Scientist: Which surface does this minibinder cover on its target, the bacterial methylated-DNA--protein-cysteine methyltransferase?

The target sequence is: MSEFTVMENQSHTCVHHISYYSSPLGVITLAADGKGLVGLWFEGQKHYGRGLSDNRQAVDTPPIRQARQWLDLYFSGRAVDFTPPLHLVGTDFQLAVWRELLTIPAGQTVTYRQIAARIARRKGVDSMSAQAVGNAVGHNPISIIIPCHRVLGTDGSLRGYAGGLERKEWLLRHEGVTLPSEPHQ

The 69-residue starting binder is: LKEQKKILKKRLKILFKEMDDYGKKYGDPEDPEVQENPEYVKTFDAFYKIMDKLEAQLAKVFELERKLQ

Here is the predicted structure of the unmutated complex.
Amino acid sequence: MSEFTVMENQSHTCVHHISYYSSPLGVITLAADGKGLVGLWFEGQKHYGRGLSDNRQAVDTPPIRQARQWLDLYFSGRAVDFTPPLHLVGTDFQLAVWRELLTIPAGQTVTYRQIAARIARRKGVDSMSAQAVGNAVGHNPISIIIPCHRVLGTDGSLRGYAGGLERKEWLLRHEGVTLPSEPHQ
Amino acid sequence: LKEQKKILKKRLKILFKEMDDYGKKYGDPEDPEVQENPEYVKTFDAFYKIMDKLEAQLAKVFELERKLQ
């Protein structure tokens, strides 16, 4: 009832443009509106399609084409040095977390604690909740491009990923990150 | 302003500890089952609203301090 329909900057009242991308990790759904990319989801992932309106069209718009180009370069093994236009909808805290995630280069990782510390510094406060950071990381609407898969536990553990731990491990190994456990498959 | 800033920072620190203590009961915040738990979602939505209110108040204090310089 109050979930979906009370969101600010509502994309659910506008047309969403949907397209599908075939990837080594399965089908990816790309979604955009007139302002930019609003979603990138693996098939079967948690929070799939969150925020999408019922008014959807199968159209490759400029943000979607740029996202396709981004994914082509990424899966070819290259570090991508641009970001497609994004239209992120979320709480101020979620946006702050996702913005910090965007700064993590391919091949590098950070901990949830490090993200929390960076946000605390930017906000001028003494600390930040690691639980709140983890929650916001898990609600990332644009997988891969906002690189929540690059966030690990302090002990190097993968913890969680909306697309599943197998995909998280694959993405990290694709980027050249050395993981403490043997490759999962 | 100086005392108000200190009070707001302290309230935020307490809130963040409460968020962390509460979340421990449910497990990893990136676990899809935790994120979809209705009680967890409802409680964290409430935490975020309180956090946003306190941070907005603190931002006003920072702005007023800047103007006094």
């Amino acid at each position: 009832m109050s979930e979906f329909t009370v969101m600010e900057n509502q994309s659910h009242t506008c047309v969403h443009h949907i397209s599908y991308y075939s990837s080594p990790l399965g089908v990816i759904t790309l979604a955009a509106d007139g302002k930019g990319l609003v979603g990138l989801w693996f098939e079967g992932q948690k929070h799939y399609g969150r925020g999408l309106s019922d008014n959807r069209q199968a159209v490759d718009t400029p943000p979607i084409r740029q996202a396709r180009q981004w994914l082509d370069l990424y899966f070819s093994g290259r570090a991508v040095d641009f970001t497609p236009p994004l239209h992120l909808v979320g709480t101020d805290f979620q946006l702050a977390v996702w913005r910090e995630l965007l700064t993590i280069p391919a091949g590098q990782t950070v901990t949830y604690r490090q993200i929390a510390a960076r946000i605390a510094r930017r906000k001028g406060v003494d600390s930040m909740s690691a639980q709140a950071v983890g929650n916001a990381v898990g609600h990332n609407p644009i997988s891969i491009i906002i690189p929540c898969h690059r966030v690990l536990g302090t002990d190097g553990s993968l913890r969680g990923y909306a697309g599943g731990l197998e995909r998280k491990e694959w993405l990290l190994r694709h980027e050249g990150v050395t993981l403490p456990s043997e490759p999962h498959q | 302003l100086k005392e108000q800033k200190k009070i707001l920072k302290k309230r935020l620190k307490i809130l963040f500890k409460e968020m962390d203590d509460y979340g421990k009961k449910y497990g990893d915040p990136e676990d899809p089952e935790v994120q979809e738990n209705p009680e967890y979602v409802k409680t964290f939505d409430a935490f975020y609203k309180i956090m946003d209110k306190l941070e907005a108040q603190l931002a006003k204090v920072f702005e007023l301090e800047r103007k006094l310089q």

Colleague: It covers the target helix running from A130 to H139, the loop leading into it, and neighbours such as K46, F93, Y112 and R159. Every structure and binding outcome here is computed, and none is measured. Each step is compared with the best design so far, the reference.

Scientist: Binder Q35, in helix 2, hydrogen-bonds to target H47 and rests against G138 and H139. Is Q35→E a gain-of-affinity substitution in the predictions?

Colleague: No, predicted affinity is about unchanged, so the reference stays. E35 forms a salt bridge with target K46 and hydrogen-bonds to H47 and H139, while binder D28 pairs with target R159. However, binder E36 loses its salt bridge and P32 its packing with that same lysine, so gains and losses may cancel.

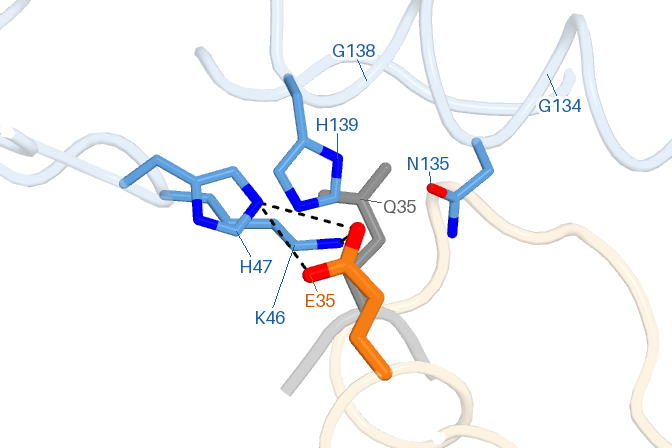
Q35→E near target K46, H47 and H139, with the old side chain gray, the new one orange and target residues blue. Only one of the repeated predictions is pictured each time, with dashes for its possible hydrogen bonds; the text counts only contacts that most of the models share.

Scientist: Binder Y40, in helix 3, hydrogen-bonds to target Q131. What's the predicted effect of Y40→W on binding?

Colleague: Negative, and strongly so. The variant has no reliable placement on the target. Tryptophan is bulkier and lacks the hydroxyl, so it probably cannot reproduce tyrosine's fit.

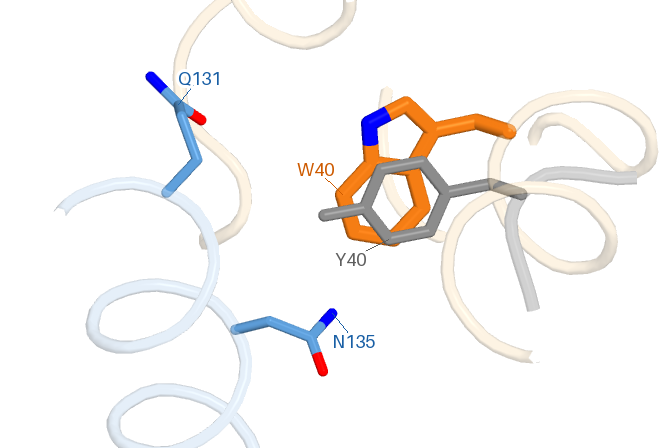
Y40→W beside target Q131 and N135.

Scientist: Binder F44, a turn further along, lies against target Q131. How does F44→M compare with the reference?

Colleague: It probably outperforms the reference, and it is carried forward. M44 lies against the same glutamine, so the contacts don't explain the gain. A flexible side chain may simply fit there more easily than a rigid ring.

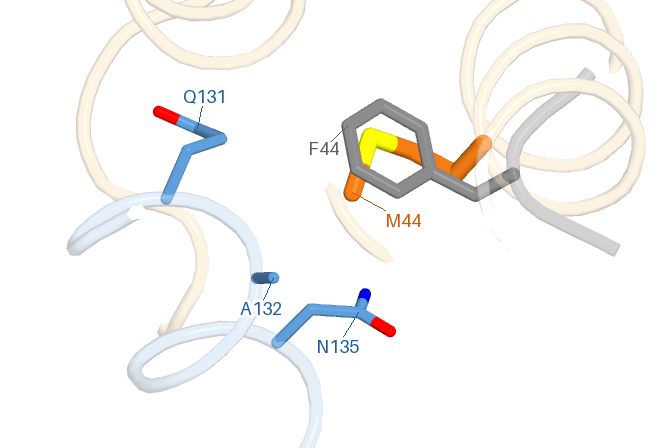
F44→M beside target Q131, A132 and N135.

Scientist: Binder L58, also in helix 3, only grazes target V125. True or false: the L58→F variant and the reference are predicted to bind about equally?

Colleague: False; the variant is predicted to bind far worse. F58 presses against target G124 and V125, while the distant binder P29 loses contact with target N135. The larger ring may shift how the whole binder sits.

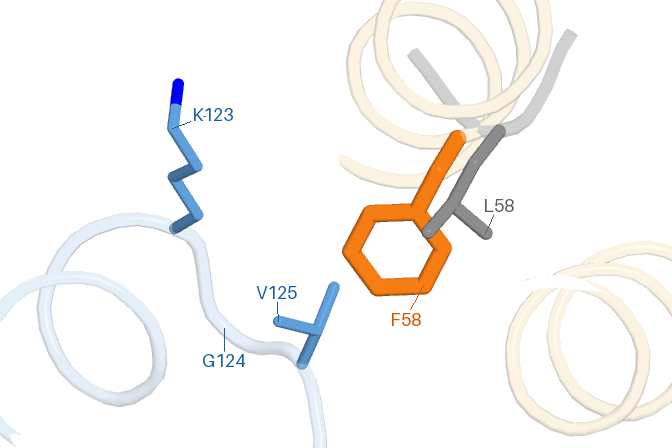
L58→F beside target K123, G124 and V125.

Scientist: Binder D20, in helix 1, hydrogen-bonds to target S129 and the backbone of A130 and Q131. Would you expect D20→S to help the binder engage?

Colleague: No, it should hinder engagement severely, and no dependable pose emerges. Aspartate sits at the start of a target helix, where exposed backbone NH groups welcome a negative charge. Serine is probably too short, and it is uncharged.

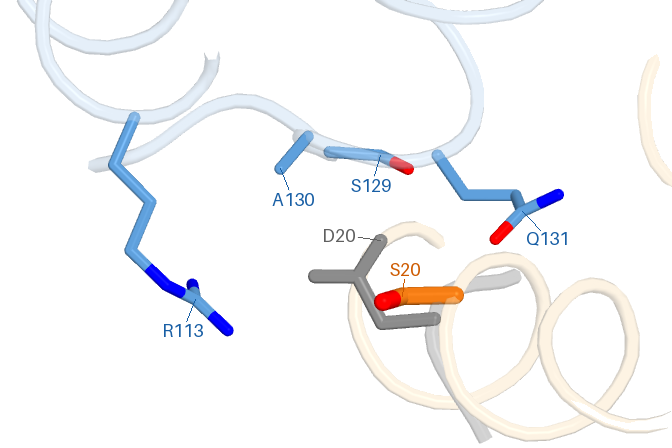
D20→S laid onto the earlier design's pose, near target S129, A130 and Q131.

Scientist: The next step combines D20→E, at that same site, with P29→V in the binder's loop, where proline touches target Q131, G134 and N135. Is that a predicted gain of affinity?

Colleague: No, predicted affinity falls sharply, and the binder's position becomes uncertain. Glutamate keeps the charge but may overreach, while valine may loosen the loop. Their effects can't be separated here.

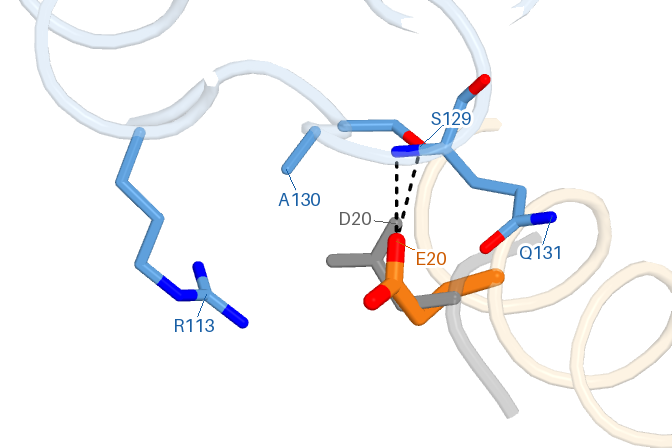
D20→E near target R113, S129, A130 and Q131.

Scientist: And D20→H alone, replacing the aspartate that caps the target helix? What's its predicted effect?

Colleague: Negative, by a wide margin, again without a trustworthy pose. Histidine is larger and usually neutral. All the variants at this position are consistent with a need for both aspartate's charge and its length.

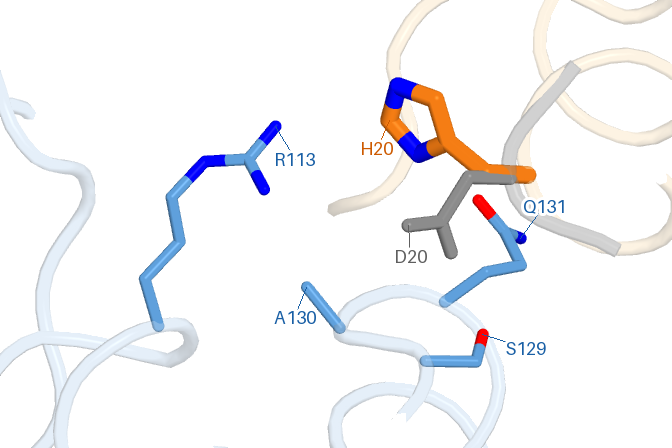
D20→H laid onto the earlier design's pose, near target S129, A130 and Q131.

Scientist: Binder K13, in helix 1, just brushes target S127. Evaluate K13→Q against the reference.

Colleague: It probably underperforms badly, with no settled binding arrangement. So faint a contact doesn't explain that. The lysine's charge might matter at longer range or within the binder, but that is conjecture.

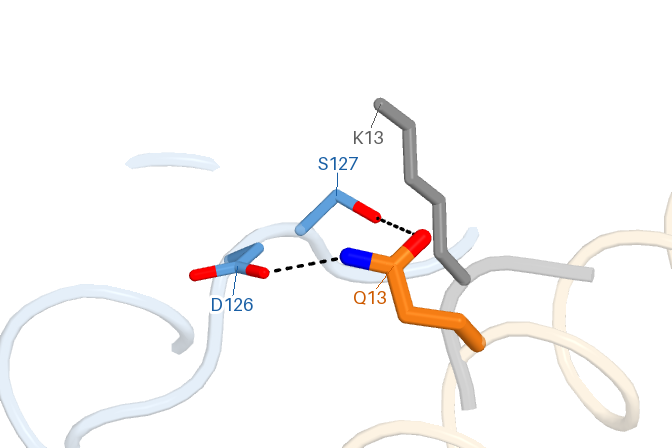
K13→Q near target D126 and S127.

Scientist: Y40→H replaces the binder tyrosine that hydrogen-bonds to target Q131. Claim: variant and reference bind about equally in the predictions. True or false?

Colleague: False; modelled binding is much worse, and the variant can't be placed with confidence. Histidine is aromatic and polar too, but probably lacks tyrosine's reach.

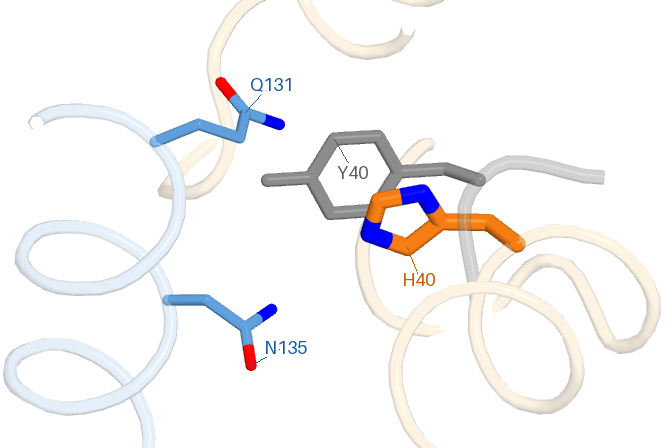
Y40→H beside target Q131 and N135.

Scientist: Binder F16, in helix 1, lies across target S127, M128 and S129. Would you expect F16→V to help?

Colleague: No, it should hinder engagement considerably. Valine still touches target M128 and S129 but misses S127. Binder L12 now meets target V125, and the backbone of binder G27 hydrogen-bonds to target Q131, yet these apparently can't replace the ring's broad coverage of the loop.

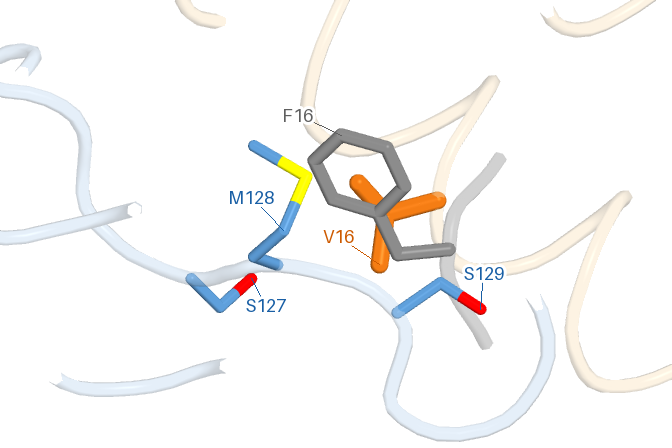
F16→V beside target S127, M128 and S129.

Scientist: Now take Q35→L with F62→R. Binder Q35 hydrogen-bonds to target H47 and touches G138 and H139, while binder F62, in helix 3, skims target K123 and G124. Does the pair gain predicted affinity?

Colleague: Yes, computed affinity improves, and both substitutions join M44 in the reference. L35 gives up the hydrogen bond and settles against target N135 and G138. R62 hydrogen-bonds to the backbone of target K123 and G124, while binder P29 loses contact with target Q131 and N135. Leucine may suit the flat patch around a glycine, and arginine the exposed carbonyls at a helix end, but neither can be credited alone.

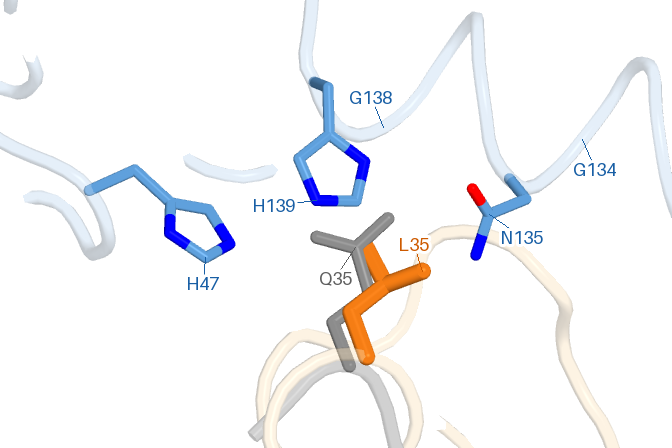
Q35→L near target H47, N135, G138 and H139.

Scientist: Binder D28, in the loop, makes a salt bridge with target R159, and binder Y40 both touches and hydrogen-bonds to target Q131. What's the predicted effect of D28→E with Y40→A?

Colleague: Negative, heavily, and no credible pose remains. Losing the tyrosine is a plausible cause, given the earlier substitutions there, though the longer acid could also contribute.

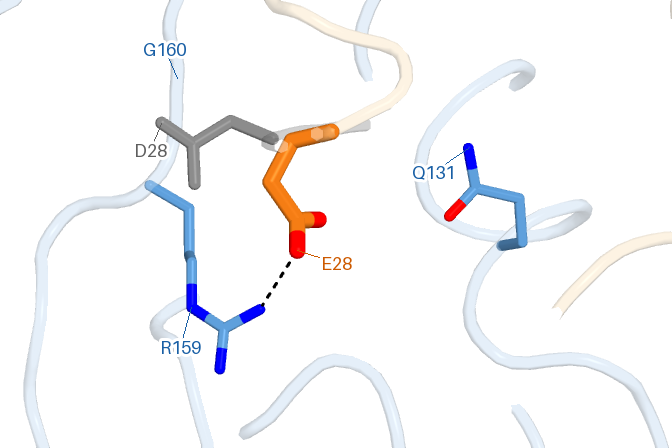
D28→E near target Q131, R159 and G160.

Scientist: Binder K9, in helix 1, hydrogen-bonds to the backbone of target G124. How do you rate K9→R against the reference?

Colleague: It probably underperforms. R9 trades that bond for a salt bridge with target D126, and binder R62 gains packing against target G124. An exposed salt bridge may be worth less than a well-placed bond to the backbone.

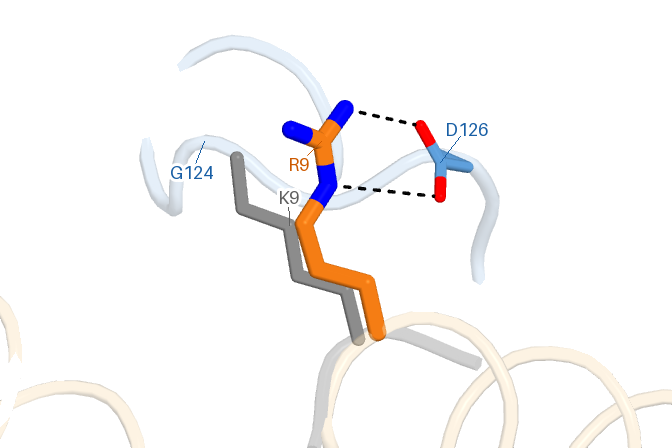
K9→R near target G124 and D126.

Scientist: Y40→R puts arginine where the binder's tyrosine meets target Q131. True or false: predicted binding stays about equal?

Colleague: False; the variant is expected to bind far worse. R40 hydrogen-bonds to target N135 instead of Q131, which suggests that a bond to a neighbour cannot replace tyrosine's particular fit.

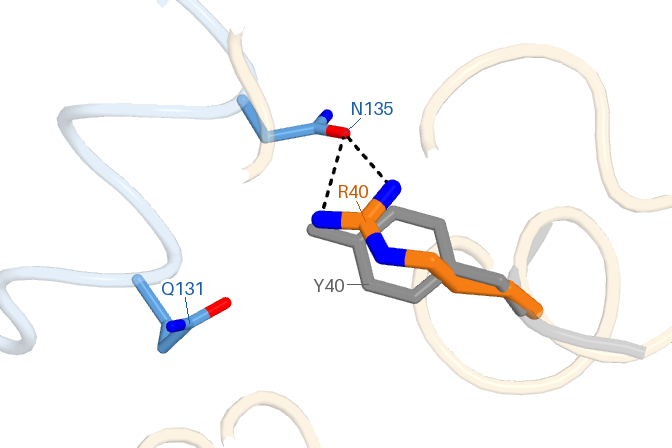
Y40→R beside target Q131 and N135.

Scientist: Binder E30, in the loop, hydrogen-bonds to target Y112, forms a salt bridge with K168, and nestles against Y112, V137, G138 and G160. Would you expect E30→M to help engagement?

Colleague: Yes, it should help, and this becomes the reference. M30 gives up the polar bonds and lies against target Y112, G134, V137 and G160. Binder P29 regains target Q131, and binder L35 reaches target H139. The site is largely nonpolar, so burying a charge there probably costs more than glutamate's bonds repay.

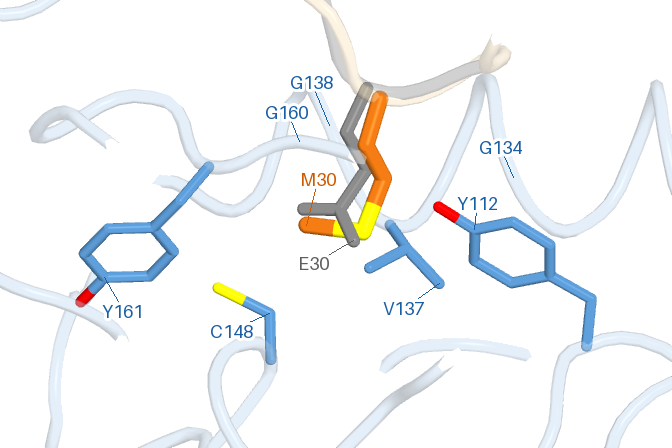
E30→M among target Y112, G134, V137 and G160.

Scientist: Binder Y22, in helix 1, has no consistent contact with the target. Is Y22→L predicted to raise affinity?

Colleague: No, predicted affinity is essentially unchanged, so tyrosine stays. L22 only grazes target Q131, and the backbone of binder G27 gains a hydrogen bond to that residue. The position seems peripheral.

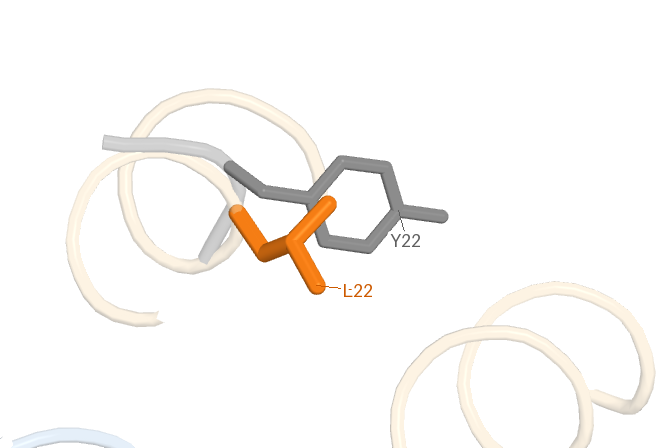
Y22→L, with no target residue close enough to be drawn.

Scientist: Which design comes out best overall?

Colleague: The one carrying F44→M, Q35→L, F62→R and E30→M. It is predicted to bind far better than the start, with a confidently modelled interface.

Its sequence is: LKEQKKILKKRLKILFKEMDDYGKKYGDPMDPEVLENPEYVKTMDAFYKIMDKLEAQLAKVRELERKLQ

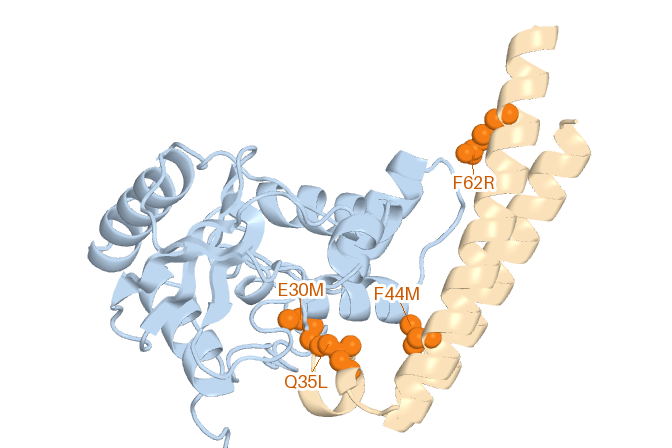
The whole final complex, with the target pale blue, the binder pale orange and the side chains that differ from the start as orange spheres.

Scientist: So what does this target want from a binder?

Colleague: The predictions favor precise polar anchors surrounded by close packing. On the binder, that means aspartate at 20 to cap the target helix, tyrosine at 40 to meet target Q131, and phenylalanine at 16 to cover the preceding target loop. They favor flexible, nonpolar methionine at binder positions 30 and 44, leucine at 35 together with arginine at 62, and keeping lysine at 9 and 13. Binder Y48 and M51 cover target F93 in both the starting and final designs, though no step tests them.

The predictions discourage resizing the anchors, shrinking binder position 16, adding a ring at 58 or burying an acid at 30. They also give little reason to chase salt bridges for their own sake, since how a side chain fits its site appears to matter more.